Scientist: What surface of the target does this minibinder cover?

Colleague: The target is a bacterial ACT domain-containing protein, and the binder covers one helix and the neighbouring strands, a largely hydrophobic patch edged by positive charges. Structures and outcomes alike are computed, with nothing measured in a lab.

Scientist: The target sequence is MSNWYMLTVVGRDRPGIVSQVTLALYKGGGNLGEASMVRLGGNFSIMLMVHYEGTAELLEKLISPVGDKLHLHIHIDSIKGALHQRLEPDVRISIYGADRAGIVAETTGVLVEAGLNILNLESDVGGSPTNPIYIMEIDGAARNGVDSIRVALDSVAKGKNIKISVTPINTLMG

The starting binder is DNYYVDLVREEAEQRFSKEQAELFNKVIDKIVEGGSDDEIEKLLNDDFFEEHGFSDRQILLFFSLLMFLKKALR

Folding the sequences together gives this model.
Amino acid sequence: MSNWYMLTVVGRDRPGIVSQVTLALYKGGGNLGEASMVRLGGNFSIMLMVHYEGTAELLEKLISPVGDKLHLHIHIDSIKGALHQRLEPDVRISIYGADRAGIVAETTGVLVEAGLNILNLESDVGGSPTNPIYIMEIDGAARNGVDSIRVALDSVAKGKNIKISVTPINTLMG
Amino acid sequence: DNYYVDLVREEAEQRFSKEQAELFNKVIDKIVEGGSDDEIEKLLNDDFFEEHGFSDRQILLFFSLLMFLKKALR
């Protein structure tokens, strides 16, 4: 029996979001799968795979007090079929640049069209307040191969002051 | 003495600072003693992770290890 859910949490970035969400899941008997976290414009979001023996309604009841306390928008999707099977990333994509909006919009659309199943996405801001550098790191499964990913990203980098790195991930280390 | 307990402690030693791993181990001790979820929650108050410098990735690992151990010890 497979009771996998995708939990999507969005709100203003603040300490305690991940800890309180995962503590509630721990108390309710949940288990964590893959996660993707993004920080955009002072907001935080996480897409989190959760194994939970109860119904979606019971899971919502479990987590909604955290959402109310922290002023978060929380959505739960039931995951069916092969999607509940664990996927291993086989590629890492790192993106560095000054144009955060352009990076996010073009990169994610292009990656999905090139067959990337995004398994983890993390973003951060480096540099200085007057010269920020946006960093985005994506782990995913390249259904059509890594070369398709590289080709698709070549045009995204062109004409923009950004740097893109595509690295295959070896999931067996020995 | 428990194989699964040793596994989670070893992972914490590799991924957390020395001080963070010691704190993780105190929570593991409570679980091994048969502590309730409420007793575990008391150790992990709202400020615990911020006060001790845990990143969001470390918090995910922290609870992944606790969930693994809770299931393994049942």
């Amino acid at each position: 029996m497979s009771n996998w859910y995708m939990l999507t949490v969005v709100g203003r970035d603040r300490p305690g979001i991940v800890s309180q969400v995962t503590l509630a899941l721990y108390k309710g008997g949940g288990n964590l799968g893959e996660a993707s976290m993004v920080r955009l414009g002072g907001n935080f979001s996480i897409m989190l795979m959760v194994h939970y023996e109860g119904t979606a309604e019971l899971l919502e009841k479990l987590i909604s007090p955290v959402g109310d306390k922290l002023h978060l928008h929380i959505h739960i999707d039931s995951i069916k079929g092969a999607l509940h099977q664990r996927l291993e990333p086989d590629v890492r994509i790192s993106i560095y640049g000054a144009d955060r909006a352009g990076i996010v919009a073009e990169t994610t659309g292009v990656l999905v069209e090139a067959g990337l199943n995004i398994l983890n996405l993390e973003s951060d801001v480096g540099g200085s307040p007057t010269n920020p550098i946006y960093i985005m790191e994506i782990d995913g499964a390249a259904r059509n191969g890594v070369d398709s990913i590289r080709v698709a990203l070549d045009s995204v980098a062109k004409g923009k002051n950004i740097k893109i790195s595509v690295t295959p991930i070896n999931t067996l280390m020995g | 003495d428990n194989y699964y307990v040793d596994l989670v402690r070893e992972e914490a030693e590799q991924r957390f600072s020395k001080e963070q791993a010691e704190l993780f181990n105190k929570v593991i001790d409570k679980i091994v003693e048969g502590g309730s979820d409420d007793e575990i929650e008391k150790l992990l108050n709202d400020d615990f992770f911020e006060e001790h410098g845990f990143s969001d990735r470390q918090i995910l690992l922290f609870f992944s290890l606790l969930m693994f151990l809770k299931k393994a010890l049942r």

How do they meet?

Colleague: Mostly through binder helix 5. Its Ile59, Leu60, Phe63 and Met67 cover the patch, while Asp56 pairs with target Arg39. From binder helix 3, Asp38 and Glu41 pair with target Lys27. Both helices press against target Tyr26. Each variant is compared with the incumbent, the best design so far.

Scientist: What would you expect from isoleucine 31 to asparagine, aspartate 46 to leucine, glutamate 50 to tryptophan and aspartate 56 to leucine together?

Colleague: Much weaker predicted binding. The binder docks differently: Leu46 and Trp50 lie against target Tyr96 and Lys163, and position 56 leaves target Arg39 for the region around Glu122 and Glu137. Losing that salt bridge may contribute, but this variant cannot separate the four mutations.

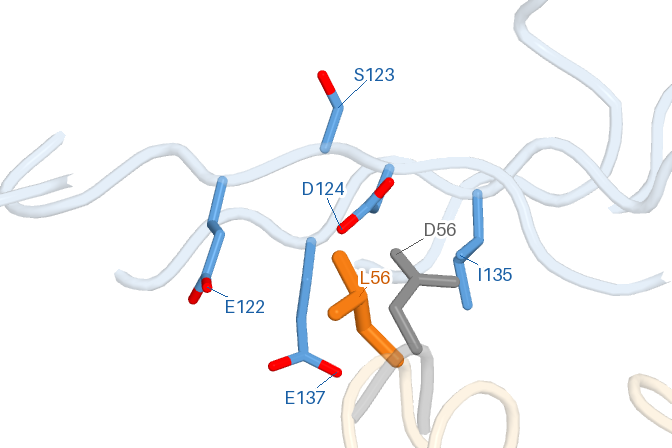
Aspartate 56 to leucine is overlaid near target Glu122, Asp124 and Glu137, with the old side chain gray, the new one orange and target residues blue. Here and below, any dashes link polar atoms that lie close in one sampled model; the discussion ignores those that don't recur across predictions.

Scientist: Does aspartate 37 to glutamine gain or lose affinity?

Colleague: It loses predicted affinity. This helix 3 residue trades packing against target Tyr26 for a hydrogen bond to the backbone of Lys27. Meanwhile binder Glu41 loses its contact with target Leu23 and its salt bridge to Lys27, which probably outweighs the new bond.

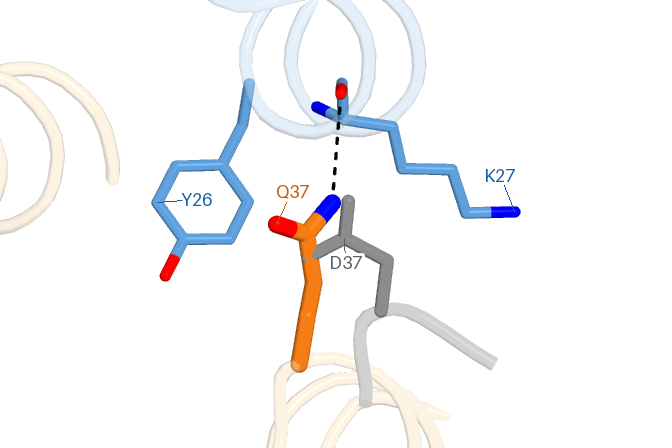
Aspartate 37 to glutamine is shown with target Tyr26 and Lys27.

Scientist: Is lysine 71 to asparagine likely to hurt the interaction?

Colleague: No, it is predicted to help, and this variant becomes the incumbent. Neither side chain at this helix 5 position keeps a steady hold on the target, so the contacts don't explain the gain.

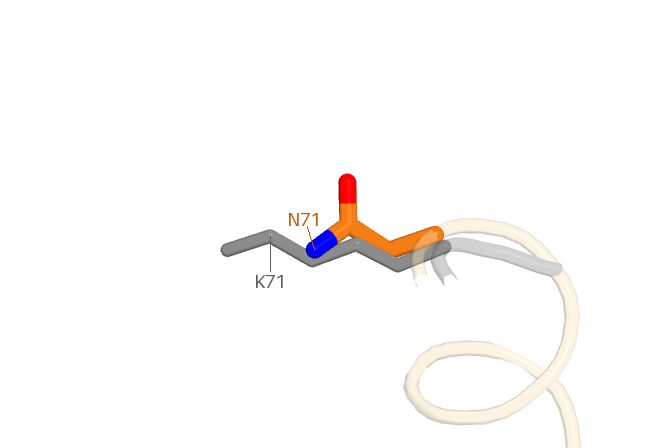
Lysine 71 to asparagine is shown, with no target residue near enough to draw.

Scientist: What should glutamate 41 to arginine, arginine 57 to alanine, leucine 66 to isoleucine and lysine 70 to glutamine do together?

Colleague: They are expected to weaken binding. The pose shifts, and although binder Arg41 finds the backbone of target Tyr26, both salt bridges to Lys27 disappear. Ala57 no longer reaches target Met37, Ile66 only grazes Tyr26, and Gln70 lacks the lysine's hydrogen bond. Reversing a charge beside target Lys27 is one plausible cause among several.

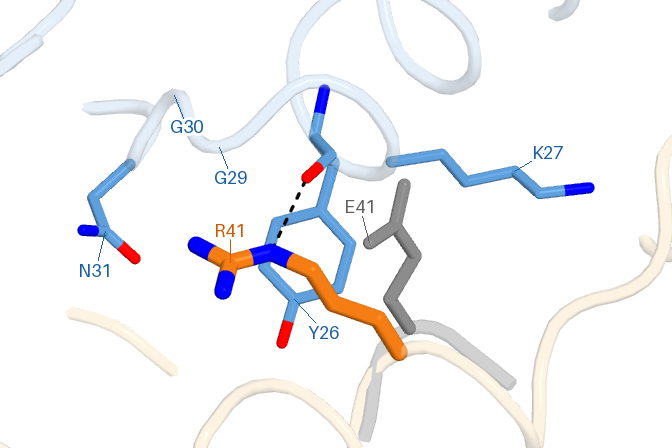
Glutamate 41 to arginine is overlaid beside target Tyr26, Lys27 and Gly29.

Scientist: Does lysine 70 to arginine raise or lower affinity?

Colleague: Neither; predicted affinity is about the same, so the incumbent stays. Arginine keeps the packing and backbone hydrogen bond with target Tyr26 and also reaches Gly29, while binder Asn71 bonds to target Asn31. These additions bring no clear benefit here.

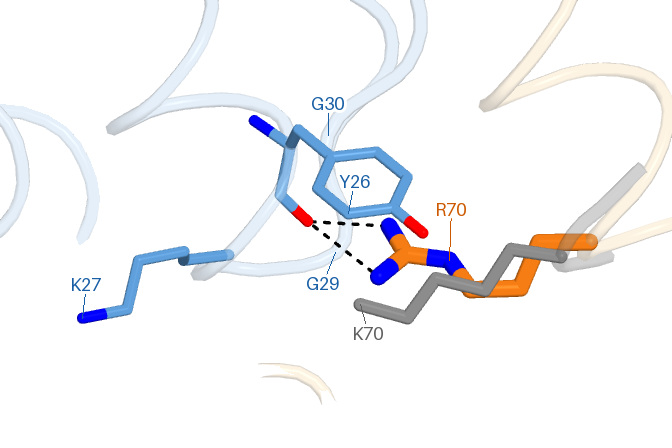
Lysine 70 to arginine is shown with target Tyr26, Lys27, Gly29 and Gly30.

Scientist: Would it hurt to combine aspartate 46 to leucine, arginine 57 to lysine, phenylalanine 63 to threonine and leucine 66 to tryptophan?

Colleague: Yes, predicted binding falls sharply. No reliable pose emerges, so only the old contacts offer clues. In the incumbent, the loop residue Asp46 pairs with target Lys69, Phe63 covers target Thr22, Leu23 and Tyr26, and Leu66 also rests on Tyr26. Shrinking the central aromatic while enlarging its neighbour could spoil that fit, though neither change is isolated.

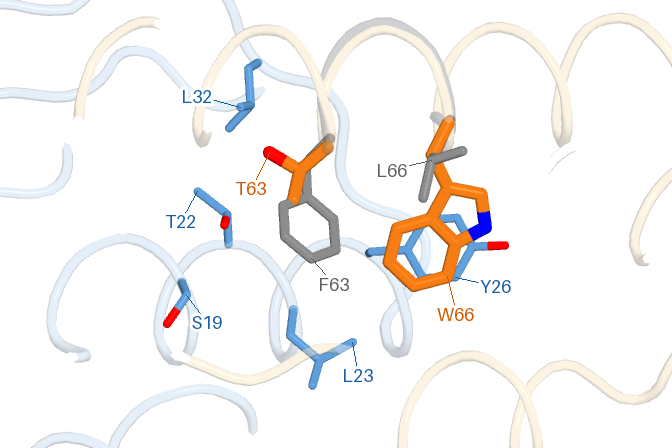
Phenylalanine 63 to threonine and leucine 66 to tryptophan are laid onto the earlier pose beside target Thr22, Leu23 and Tyr26.

Scientist: What do you expect of methionine 67 to aspartate?

Colleague: A large drop in predicted binding. Methionine lies across target Leu25, Tyr26, Gly30, Asn31 and Leu32, whereas aspartate only brushes the last two. The binder shifts, and its Asp38 and Glu41 lose target Lys27, which pairs with binder Asp46 instead. A short, charged side chain probably cannot fill this site or make up for the water it must shed.

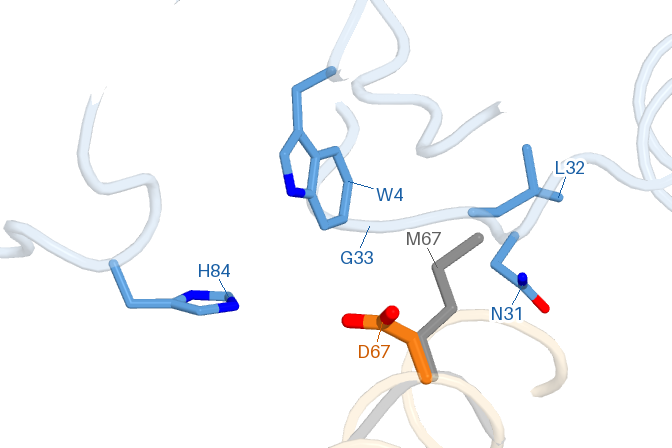
Methionine 67 to aspartate is overlaid near target Asn31 and Leu32.

Scientist: Does aspartate 56 to leucine, alone, gain or lose affinity?

Colleague: It loses a great deal of predicted affinity, and the binder cannot be placed with confidence. Aspartate sits against target Val18 and Met37 while pairing with Arg39. Leucine has a similar branched shape but no charge, which suggests the salt bridge helps anchor helix 5.

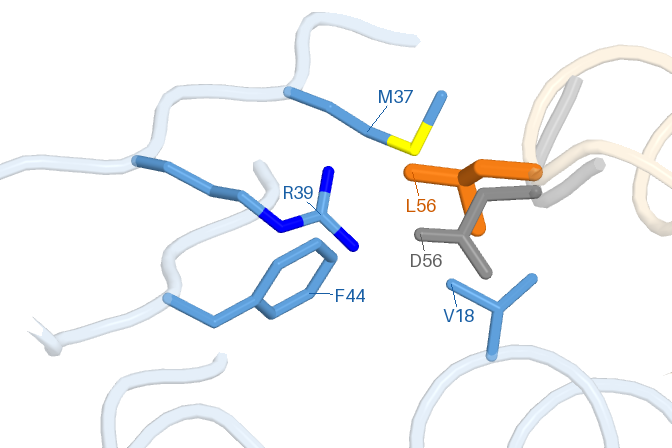
Aspartate 56 to leucine is laid onto the earlier pose beside target Val18, Met37 and Arg39.

Scientist: Is aspartate 56 to tyrosine likely to do harm?

Colleague: Yes, the predicted harm is large. Tyrosine still touches target Met37 but gives up Val18 and the Arg39 salt bridge. Binder Arg57 also leaves target Met37, and binder Leu60 leaves both Met37 and Ile46, so the disturbance seems to spread along the helix.

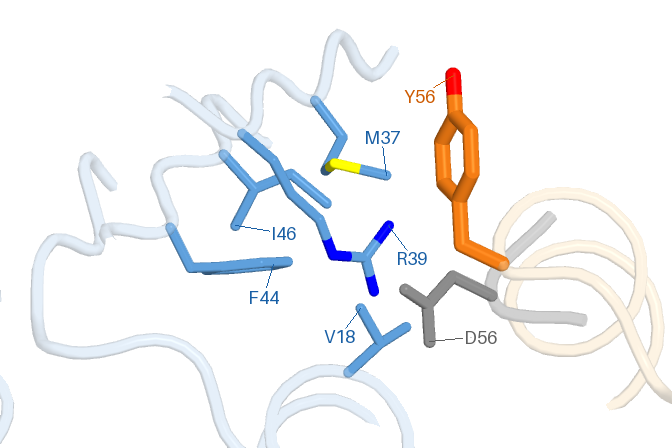
Aspartate 56 to tyrosine is shown with target Val18, Met37, Arg39 and Ile46.

Scientist: What would glutamate 50 to leucine do to binding, if anything?

Colleague: Probably nothing, by the prediction, and it isn't kept. This helix 4 glutamate only skims target Pro15, and leucine makes no lasting contact, so little appears to be at stake.

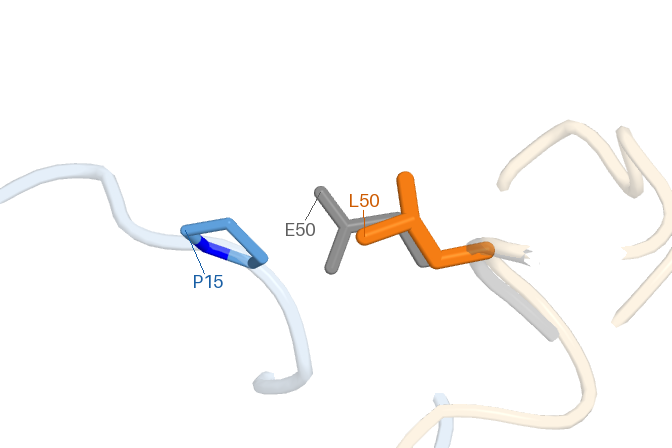
Glutamate 50 to leucine is shown with target Pro15.

Scientist: Does affinity rise or fall with aspartate 56 to isoleucine?

Colleague: Computed affinity falls steeply. Isoleucine keeps target Val18 but loses Met37 and Arg39, and binder Arg57 and Leu60 lose the same packing as with tyrosine. Three different uncharged replacements fare badly, which points to a need for the carboxylate, perhaps also for its small size.

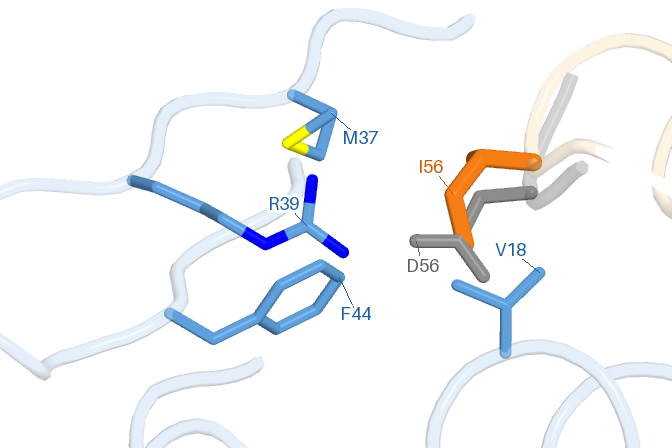
Aspartate 56 to isoleucine is shown with target Val18, Met37, Arg39 and Phe44.

Scientist: Would isoleucine 31 to phenylalanine, aspartate 46 to arginine, glutamate 50 to serine and methionine 67 to isoleucine hurt as a set?

Colleague: Yes, they are predicted to hurt. Arg46 puts a positive charge near target Lys69 where there was a salt bridge. Ile67 retains target Tyr26, Asn31 and Leu32 but misses Leu25 and Gly30, and binder positions 31 and 50 hardly engage either way. Repulsion and shorter reach are both plausible causes.

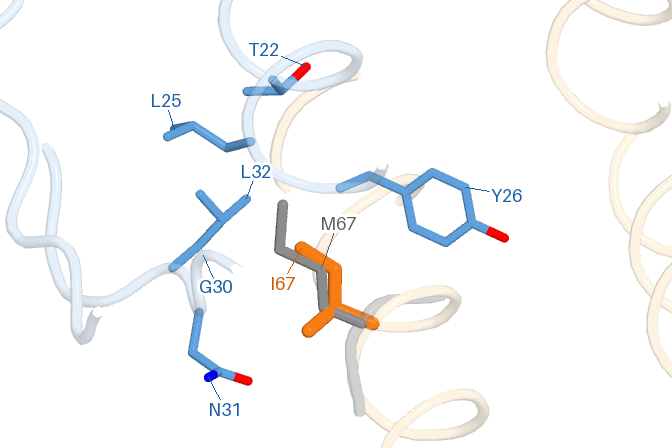
Methionine 67 to isoleucine is shown with target Leu25, Tyr26, Gly30, Asn31 and Leu32.

Scientist: What would you expect from aspartate 37 to alanine, glutamate 41 to asparagine, aspartate 56 to isoleucine and arginine 57 to phenylalanine?

Colleague: Far weaker modelled binding, with no trustworthy arrangement of the chains. The variant removes the charge that Glu41 offers target Lys27 and the one that Asp56 offers target Arg39. Isoleucine at 56 is very damaging alone, so it may be enough to explain this.

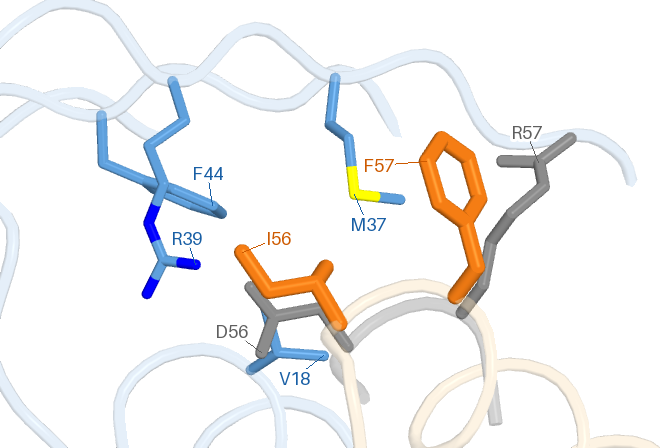
Aspartate 56 to isoleucine and arginine 57 to phenylalanine are shown with target Val18, Met37 and Arg39.

Scientist: Does leucine 66 to tyrosine gain or lose against the incumbent?

Colleague: It loses heavily in predicted affinity. Tyrosine still lies against target Tyr26 and even adds a hydrogen bond to it. But binder Asp38 and Glu41 lose their salt bridges to target Lys27, which engages binder Leu44 and Asp46 instead. The larger ring probably disturbs how helix 3 sits.

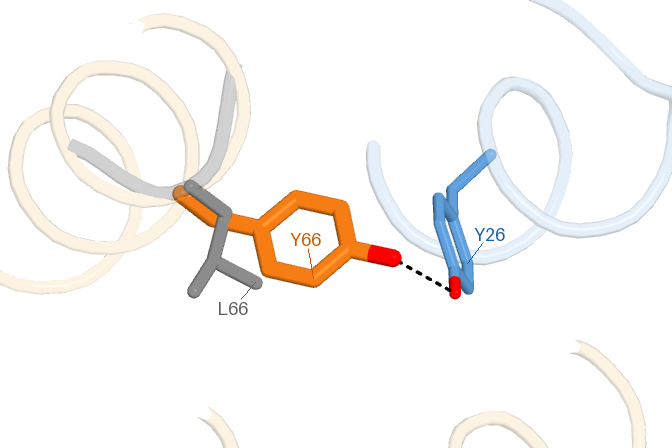
Leucine 66 to tyrosine is overlaid beside target Tyr26.

Scientist: Is it likely to hurt if we combine glutamate 19 to arginine, aspartate 37 to proline, phenylalanine 68 to lysine and lysine 70 to arginine?

Colleague: No, it is predicted to help, and this becomes the incumbent. Arg70 keeps the bond to the backbone of target Tyr26, touches Gly29, and adds hydrogen bonds to the Gly30 backbone and to Asn31, which binder Asn71 also bonds. Pro37 rests on target Lys27, as the aspartate does in the previous incumbent. Lys68 gives up a faint touch on target Asn31, and position 19 stays out of contact. Arginine at 70 alone changes little, so the gain can only be assigned to the set.

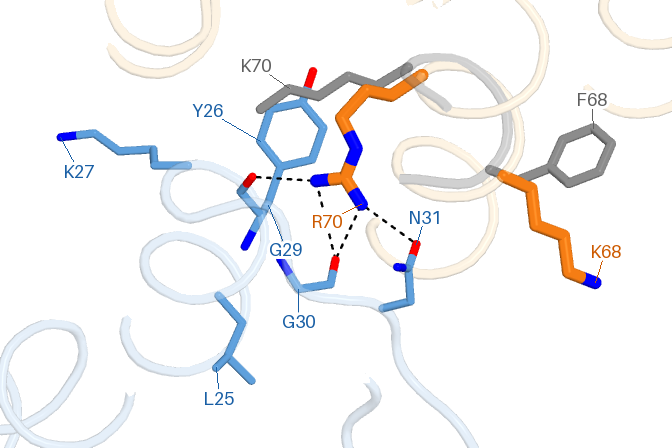
Lysine 70 to arginine and phenylalanine 68 to lysine are shown with target Tyr26, Gly29, Gly30 and Asn31.

Scientist: Which design is best overall?

Colleague: That one, carrying those four mutations plus lysine 71 to asparagine. It is predicted to bind far better than the start, with a confidently modelled interface. Its sequence is DNYYVDLVREEAEQRFSKRQAELFNKVIDKIVEGGSPDEIEKLLNDDFFEEHGFSDRQILLFFSLLMKLRNALR

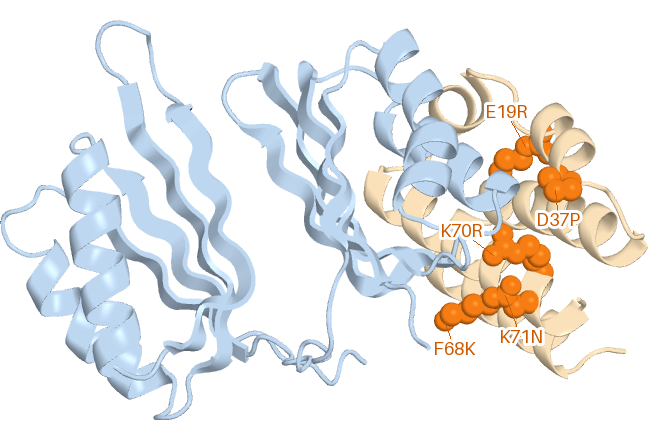
The whole final complex shows the target in pale blue, the binder in pale orange and the side chains that differ from the start as orange spheres.

Scientist: So what does this target want from a binder?

Colleague: The predictions favor a hydrophobic helix face with polar anchors at its ends. Binder Ile59 and Leu60 cover the area around target Val18, while Ile40, the aromatic Phe63, a modestly sized Leu66 and a long, nonpolar Met67 surround target Tyr26. At one end, they strongly favor aspartate at 56, facing target Arg39. At the other, binder Arg70 and Asn71 offer hydrogen bonds around target Gly30 and Asn31, though those bonds aren't shown to cause the gains. They also favor keeping acids at binder 38 and 41 for target Lys27, and possibly at 46 for target Lys69.

They disfavor hydrophobic or aromatic replacements at binder 56, aspartate at 67, a bulky ring at 66 and glutamine at 37. In these predictions, a new hydrogen bond is a poor trade when it comes at the cost of the existing salt bridges.